Designing a minibinder against an MbcA/ParS/Xre antitoxin family protein

The target is an MbcA/ParS/Xre antitoxin family protein, with the sequence: MRGQAVSAETSDIRIAPALRAVFNILQAWAIPVKDWGRLLGVSQPTVHRWKADPDAAERSHSADLLERLSYILGIYKALQILLPDARAADSWIRRPNAAPLFGGATPLQRILGGHVADLYEVRRWLDGQRGTA

The starting binder is: MSKEEYELLADLIFGIILDFSIRYKKATSPERKKYLKDEFKQDLEFIRKNLPEHVDFANEHIKKFGIDLD

Modelled complex:
Amino acid sequence: MRGQAVSAETSDIRIAPALRAVFNILQAWAIPVKDWGRLLGVSQPTVHRWKADPDAAERSHSADLLERLSYILGIYKALQILLPDARAADSWIRRPNAAPLFGGATPLQRILGGHVADLYEVRRWLDGQRGTA
Amino acid sequence: MSKEEYELLADLIFGIILDFSIRYKKATSPERKKYLKDEFKQDLEFIRKNLPEHVDFANEHIKKFGIDLD
């Protein structure tokens, strides 16, 4: 049994506060809870369990979840920088967007595709917008 | 600031620290690492403005991962 030292750095990361922050972000974006599992790559029962007890995720989270949390936090952070008006920032993901990445659909429609790459592409696009400021 | 707003902001700050730590750990080029450090320095200014008591916490966390922000 030799895996304990290899995983120590990753297993020491506390994710419960970040998970709570992401839940608050998804709520602020007015995304129905029924869609949260698709965004986080987990089942809806898992979403409800973690809403009631975020510490439960500390023992059962995956590298996929960490990536998804990271991308959602990055999207939120970029929006706060780009759109100082809170109503504009919180509604952006639900507004149709003509940029080629979205093609007139909403960014929410893009990320409801459910792949971690969908979140990555939106975060990357927004980070590129910050660079032009 | 209400207690609820304070707690939400504190959770967000912890998330920002986690996000930086994950991305920095995965970065392989010096240019990418510098970009991430510069971005996080801007995040630290946000933290300092809104929850100054968490700046030391953020810096200590980063030090724990062996990251020097300069």

Every structure here is a prediction, and every effect is computed from the predicted interface rather than measured.

The first variant is D11N/L18P, in the binder's first helix. D11 lies against target P17, R20 and A21 and forms a salt bridge with R20, while L18 rests on target I13. The variant is predicted to bind worse than the starting design, which remains the incumbent. It docks differently, with N11 hydrogen bonding to target S70 and P18 grazing target A21. Asparagine gives up the charge and proline tends to disrupt a helix, so either could be responsible.

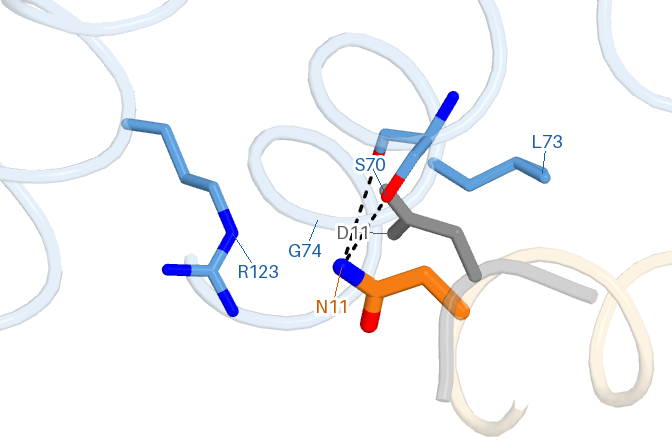
D11N with target S70, L73, G74 and R123, the old binder overlaid on the new pose; the old side chain is gray, the new one orange and target residues blue. Each close-up shows one of several predicted models, with close polar atoms joined by dashes; some don't hold up in repeat predictions, and the text doesn't count them.

G15I/I16Q changes two neighbors in the same helix. G15 lightly touches target A18 and L73, and I16 just reaches target K77. Predicted affinity is far lower, and the model finds no reliable placement for the binder. Glycine may let the helix approach the target more closely than isoleucine allows, although the effect of I16Q cannot be separated out.

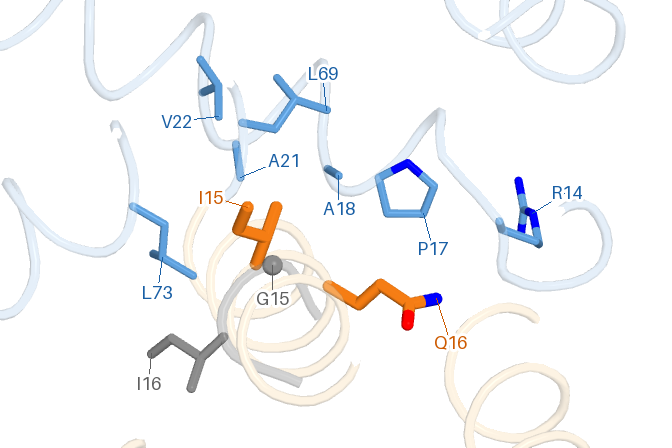
G15I/I16Q among target R14, P17, A18, A21, V22, L69 and L73.

In F14S/K26Y, the outgoing F14 packs against target R14 and P17, and K26 pairs with target E67. Predicted binding is about the same, and the incumbent stays. S14 still touches P17, while Y26 makes no stable contact. Neither the phenyl ring nor that salt bridge appears essential here.

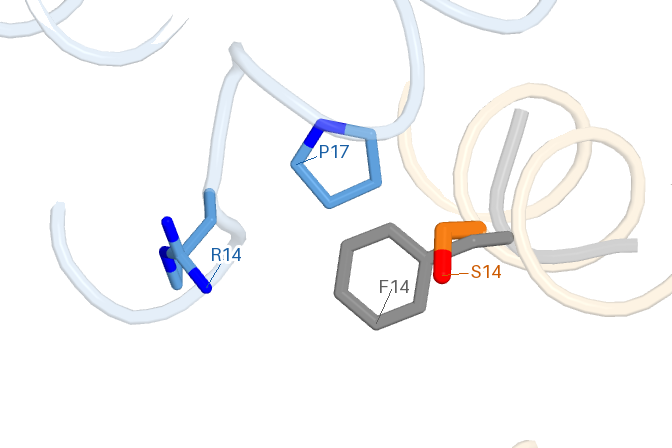
F14S beside target R14 and P17.

F14M/D19W replaces the same ring along with D19, which hydrogen bonds to target S70 and forms salt bridges with target K77 and R123. By the model, this variant is far less likely to bind. No dependable complex emerges. Since position 14 has tolerated serine, suspicion falls on D19W, which puts a bulky neutral ring where a small acid meets two positive charges.

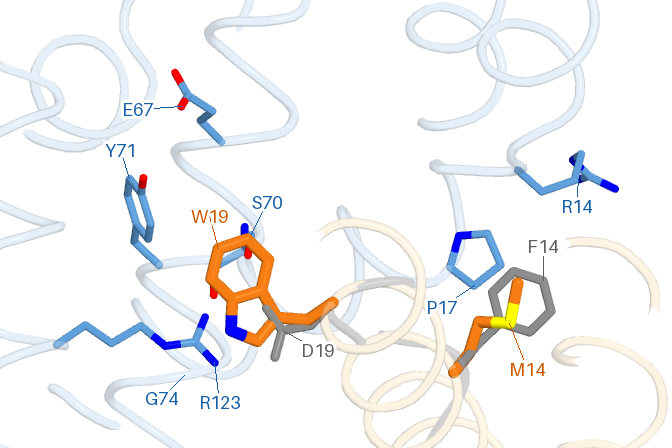
F14M/D19W overlaid on the incumbent's pose, with target R14, P17, E67, S70, Y71, G74 and R123.

G15V/I16D returns to the binder pair that skims target A18, L73 and K77. The result is a much poorer predicted binder, whose position on the target is uncertain. Aspartate could in principle pair with K77, but any such benefit seems outweighed, perhaps by crowding from valine or the loss of the hydrophobic isoleucine.

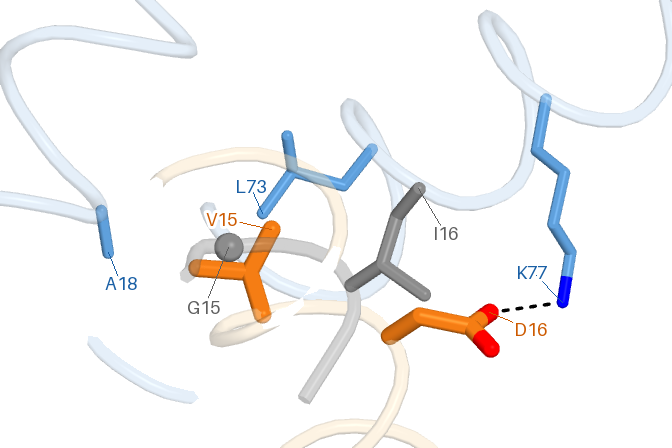
G15V/I16D near target A18, L73 and K77.

F14M/D19H again exchanges the ring lying on target R14 and P17, and this time puts histidine in place of the acid held by target S70, K77 and R123. It is predicted to bind far worse, and the model cannot settle on a complex. Histidine is smaller than tryptophan and can hydrogen bond, but it lacks the negative charge that probably suits this basic patch. Both variants at position 19 so far include F14M, so methionine may share the blame.

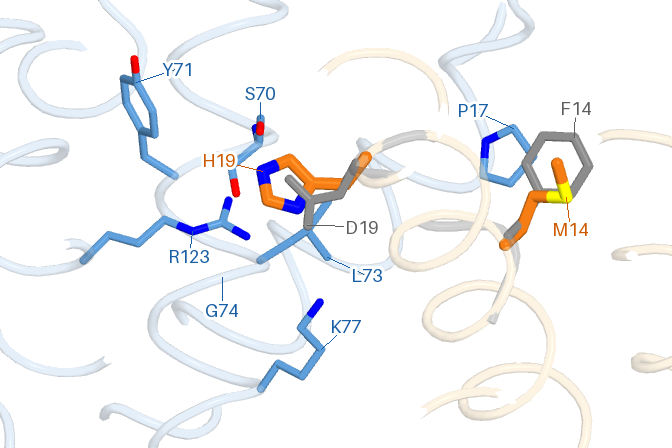
F14M/D19H overlaid on the incumbent's pose, with target P17, S70, Y71, L73, G74, K77 and R123.

L12I/G15Y alters L12, which rests on target Y76, and again the glycine near target A18 and L73. The modelled interface deteriorates sharply, leaving no trustworthy contacts to inspect. Binder I16 is intact this time, which strengthens the inference that position 15 has little room, though even the conservative L12I may contribute.

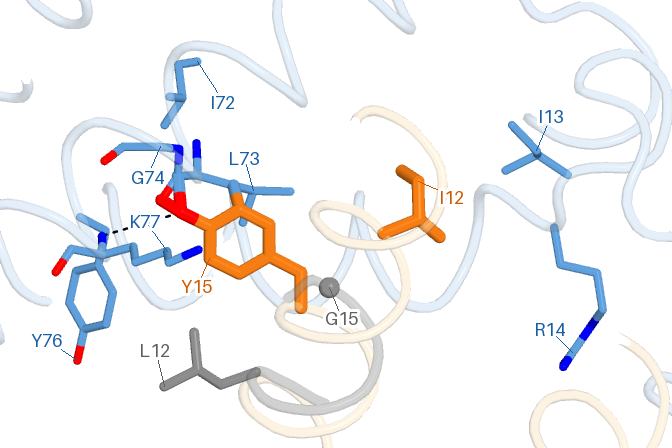
L12I/G15Y among target I13, R14, I72, L73, G74, Y76 and K77.

G15D/D43Q combines a replacement of that glycine with one in the binder's second helix, where D43 forms a salt bridge with target K77. Predicted affinity is much lower, and the binder has no well-defined position. Placing a charge against nonpolar target A18 and L73 would be costly, and glutamine cannot keep the ion pair with K77. Either or both could account for the result.

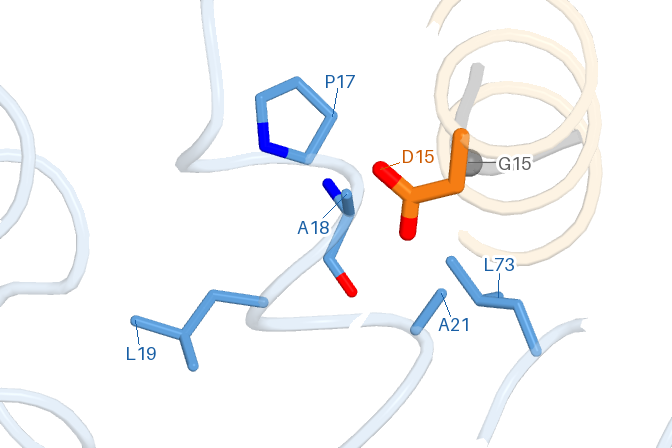
G15D overlaid on the incumbent's pose, with target P17, A18, L19, A21 and L73.

F14W/G15K/I16Q changes three consecutive residues, which together reach target R14, P17, A18, L73 and K77. The model rates it far less likely to bind and offers no credible docking. Isoleucine, valine, tyrosine, aspartate and lysine at position 15 have now all accompanied large losses. None is tested alone, but their chemistry is so varied that a simple lack of space is the most economical explanation.

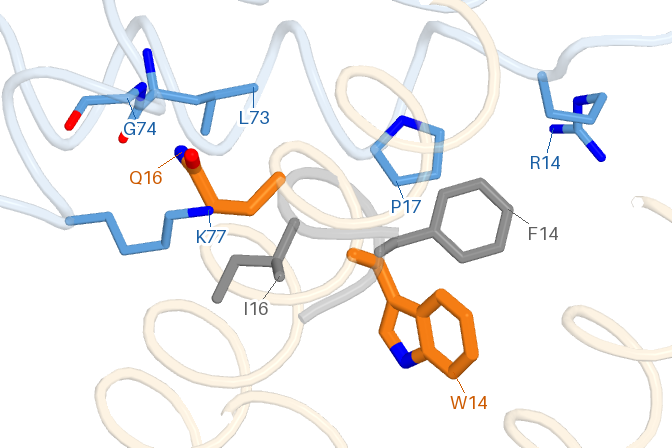
F14W and I16Q overlaid on the incumbent's pose, with target R14, P17, L73, G74 and K77.

Next comes E39L/F65L. E39, in the second helix, forms salt bridges with target K77 and R130, and F65, in the third, lies against target I13. This variant is a poorer predicted binder. L39 touches target D127 and has a backbone hydrogen bond with R130, while L65 makes no lasting contact. Binder Q42 and D43 also pick up R130, and binder R23 no longer sits close to the like charge of K77. These adjustments apparently fall short of replacing the lost salt bridges, the lost aromatic contact, or both.

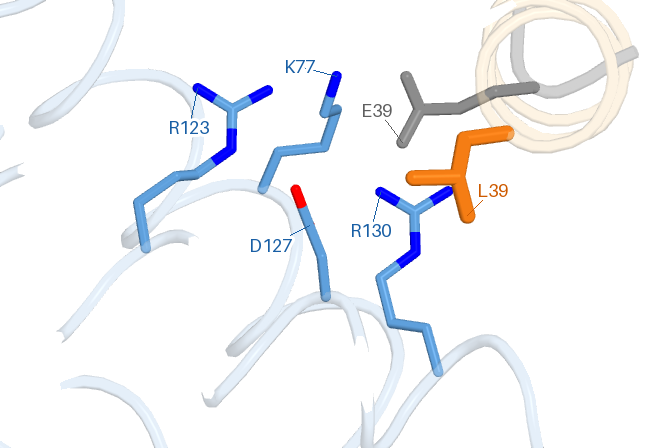
E39L with target K77, R123, D127 and R130.

T28K/K63E changes a loop residue and a residue of the third helix, neither of which consistently touches the target. Predicted affinity is essentially unchanged, and the replacements are not kept. The new side chains also find no regular partner, which suggests that charge at these positions matters little to the interface.

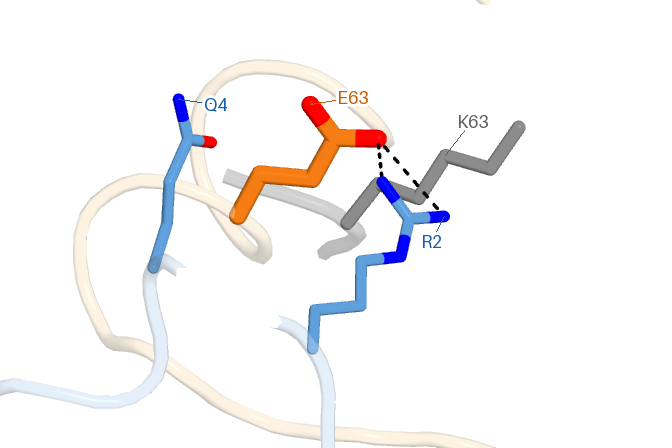
K63E with target R2 and Q4.

D19E/E39Y alters two of the binder's acids: D19, which engages target S70, K77 and R123, and E39, which pairs with target K77 and R130. The variant is predicted to bind much worse, with no reliable arrangement of the two proteins. Glutamate keeps the charge at position 19 but adds a methylene group, so the exact reach of the acid may matter. Trading E39 for a bulky neutral ring is another possible cause.

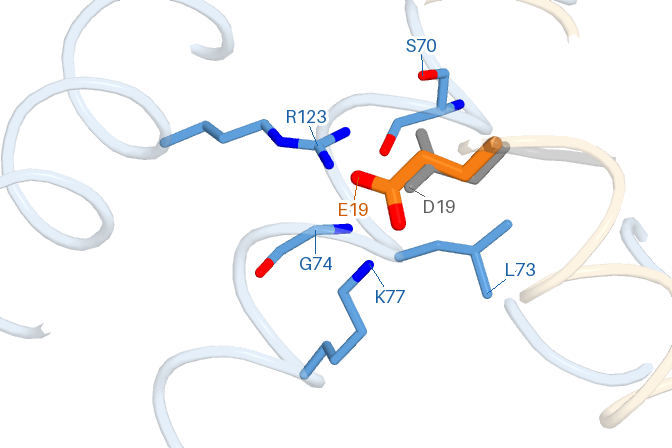
D19E overlaid on the incumbent's pose, with target S70, L73, G74, K77 and R123.

In L8H/Y35E, the outgoing L8 sits early in the first helix against target N24, while Y35, in the second helix, has no regular contact with the target. The modelled interface improves greatly, and this variant becomes the incumbent. H8 still lies against N24, and E35 finds no partner. Elsewhere, binder L18 gains a contact with target A18, and binder E39 a salt bridge with target R123. A polar histidine may suit an asparagine neighbor better than leucine does, but these modest changes do not readily explain so large a gain or show which replacement produces it.

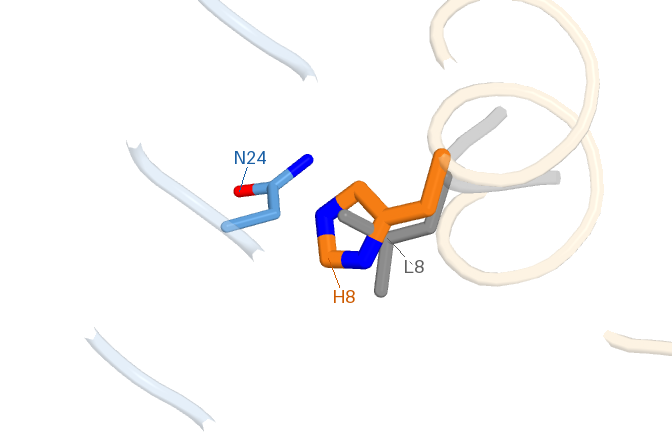
L8H beside target N24.

F14Y/R23S/R32Y is built on this new incumbent, in which F14 rests on target P17 and R32, in the second helix, makes no stable contact. R23 lies against target R123, with its positive charge close to those of both R123 and target K77. Predicted affinity is higher, and all three replacements are carried forward. Y14 covers target R14 and P17 and hydrogen bonds to the R14 backbone. S23 hydrogen bonds to target S70 and R123, and Y32 lies along target R124 and D127, with a hydrogen bond to the latter.

The binder also shifts. Its I22, E39 and F65 gain contacts with target S70, K77 and E9 respectively, while H8 leaves N24, L18 leaves A18 and D19 loses its salt bridge with K77. Exchanging charge repulsion for hydrogen bonds at position 23 is a plausible benefit, but both tyrosines add interactions too, so the credit cannot be divided.

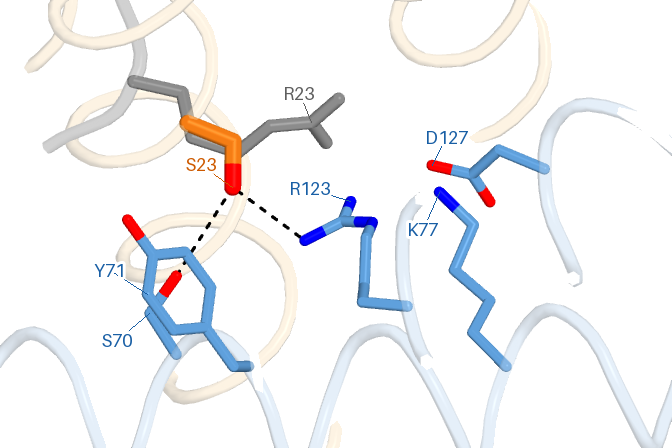
R23S with target S70, Y71, K77, R123 and D127.

E35F/Q42K changes two residues of the second helix that have no consistent target partner in the incumbent. By the model, the variant is more likely to bind, and it becomes the incumbent in turn. F35 packs against target D127 and R130, whereas K42 brings a positive charge near R130, and binder E39 loses its hold on target K77. The added aromatic surface seems the likelier source of the gain, although no variant isolates it. The starting tyrosine at position 35 makes no such contact, so the ring's usefulness may depend on the intervening changes.

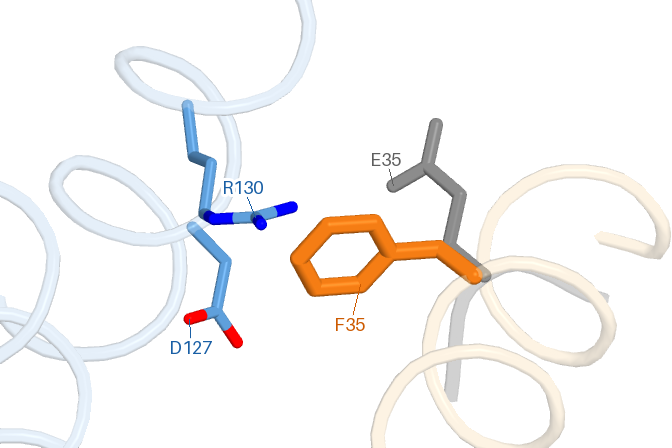
E35F beside target D127 and R130.

S21Y/E39S replaces S21, a first-helix residue without a stable target contact, and E39, which now touches and pairs with target R130. This is a better predicted binder, and both replacements are kept. Y21 rests on target I13, and S39 hydrogen bonds to both target K77 and R130. Binder L18 and D43 gain packing against target L66 and K77 respectively, while a salt bridge between binder K64 and target D12 is lost. The tyrosine probably helps by covering a hydrophobic side chain. Position 39 evidently need not be acidic in this setting, where a small hydroxyl can reach both basic neighbors.

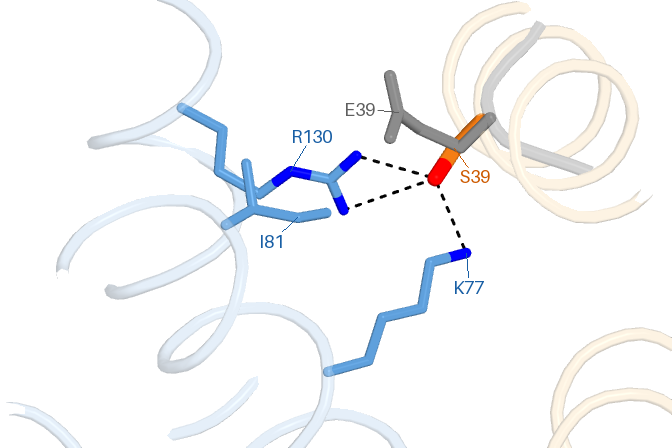
E39S with target K77, I81 and R130.

Y21I/F35L exchanges two rings for aliphatic side chains, removing Y21 from target I13 and F35 from target D127 and R130. The modelled interface deteriorates, and the incumbent stands. I21 makes no lasting contact, and L35 keeps D127 but not R130. Binder H8 loses the packing and hydrogen bond it has with target N24 in the incumbent, and L18 trades target L66 for S70, while K64 and F65 regain target D12 and E9 respectively. The smaller side chains probably cannot span the surfaces that the rings cover, though their separate effects are unknown.

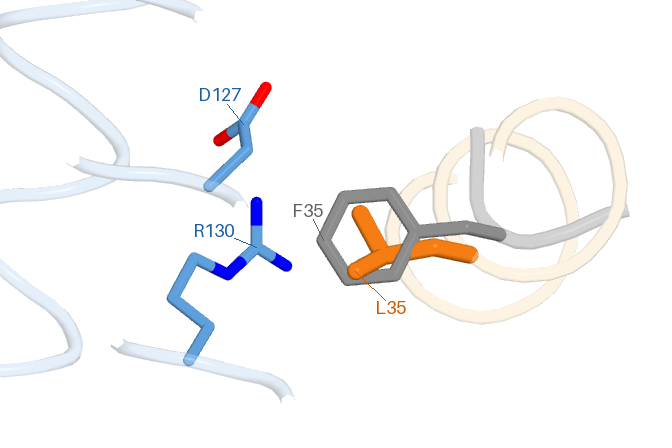
F35L beside target D127 and R130.

The best design is therefore the incumbent produced by S21Y/E39S. It differs from the start by L8H/F14Y/S21Y/R23S/R32Y/Y35F/E39S/Q42K, is predicted to bind far better, and has a confidently modelled interface. Its sequence is: MSKEEYEHLADLIYGIILDFYISYKKATSPEYKKFLKDSFKKDLEFIRKNLPEHVDFANEHIKKFGIDLD

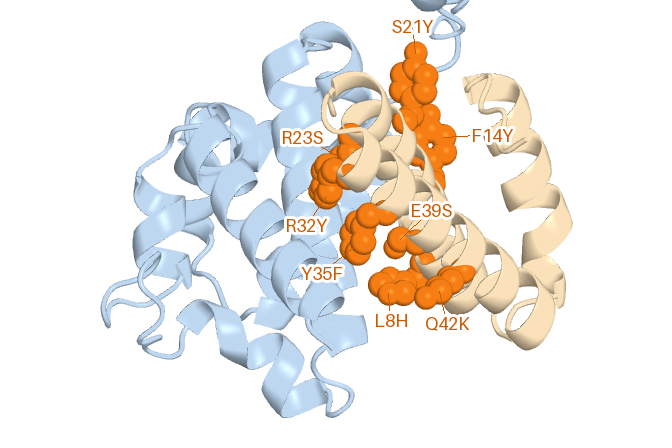
The whole final complex, with the target pale blue, the binder pale orange and the side chains that differ from the start as orange spheres.

The predictions favor a binder whose first helix lies close against this target, with glycine at position 15 and aspartate at position 19, facing target S70 and R123. Every variant that changes either fares far worse in the model, although each carries another replacement too. Around them, the favored design keeps hydrophobic L12 on target Y76, I16 on target K77, and L18 and I22 on target L66. It has a polar histidine at position 8 beside target N24, and acids at positions 11 and 43 paired with target R20 and K77. The salt bridge from binder K26 to target E67 seems more dispensable.

Near target K77, R123 and R130, the predictions favor small hydrogen-bonding side chains, with serine at binder positions 23 and 39. They also favor aromatic rings that broaden the interface: Y14 on target R14 and P17, Y21 and F65 on target I13, Y32 on target R124 and D127, and F35 on target D127 and R130. Because these features are tested in combinations, they are better supported as a set than individually. The changes to avoid, by the model, are a larger residue at position 15, a longer or uncharged one at 19, proline within the first helix, and smaller aliphatic side chains in place of the rings at 21, 35 and 65. A positive charge at position 23 is probably best avoided as well.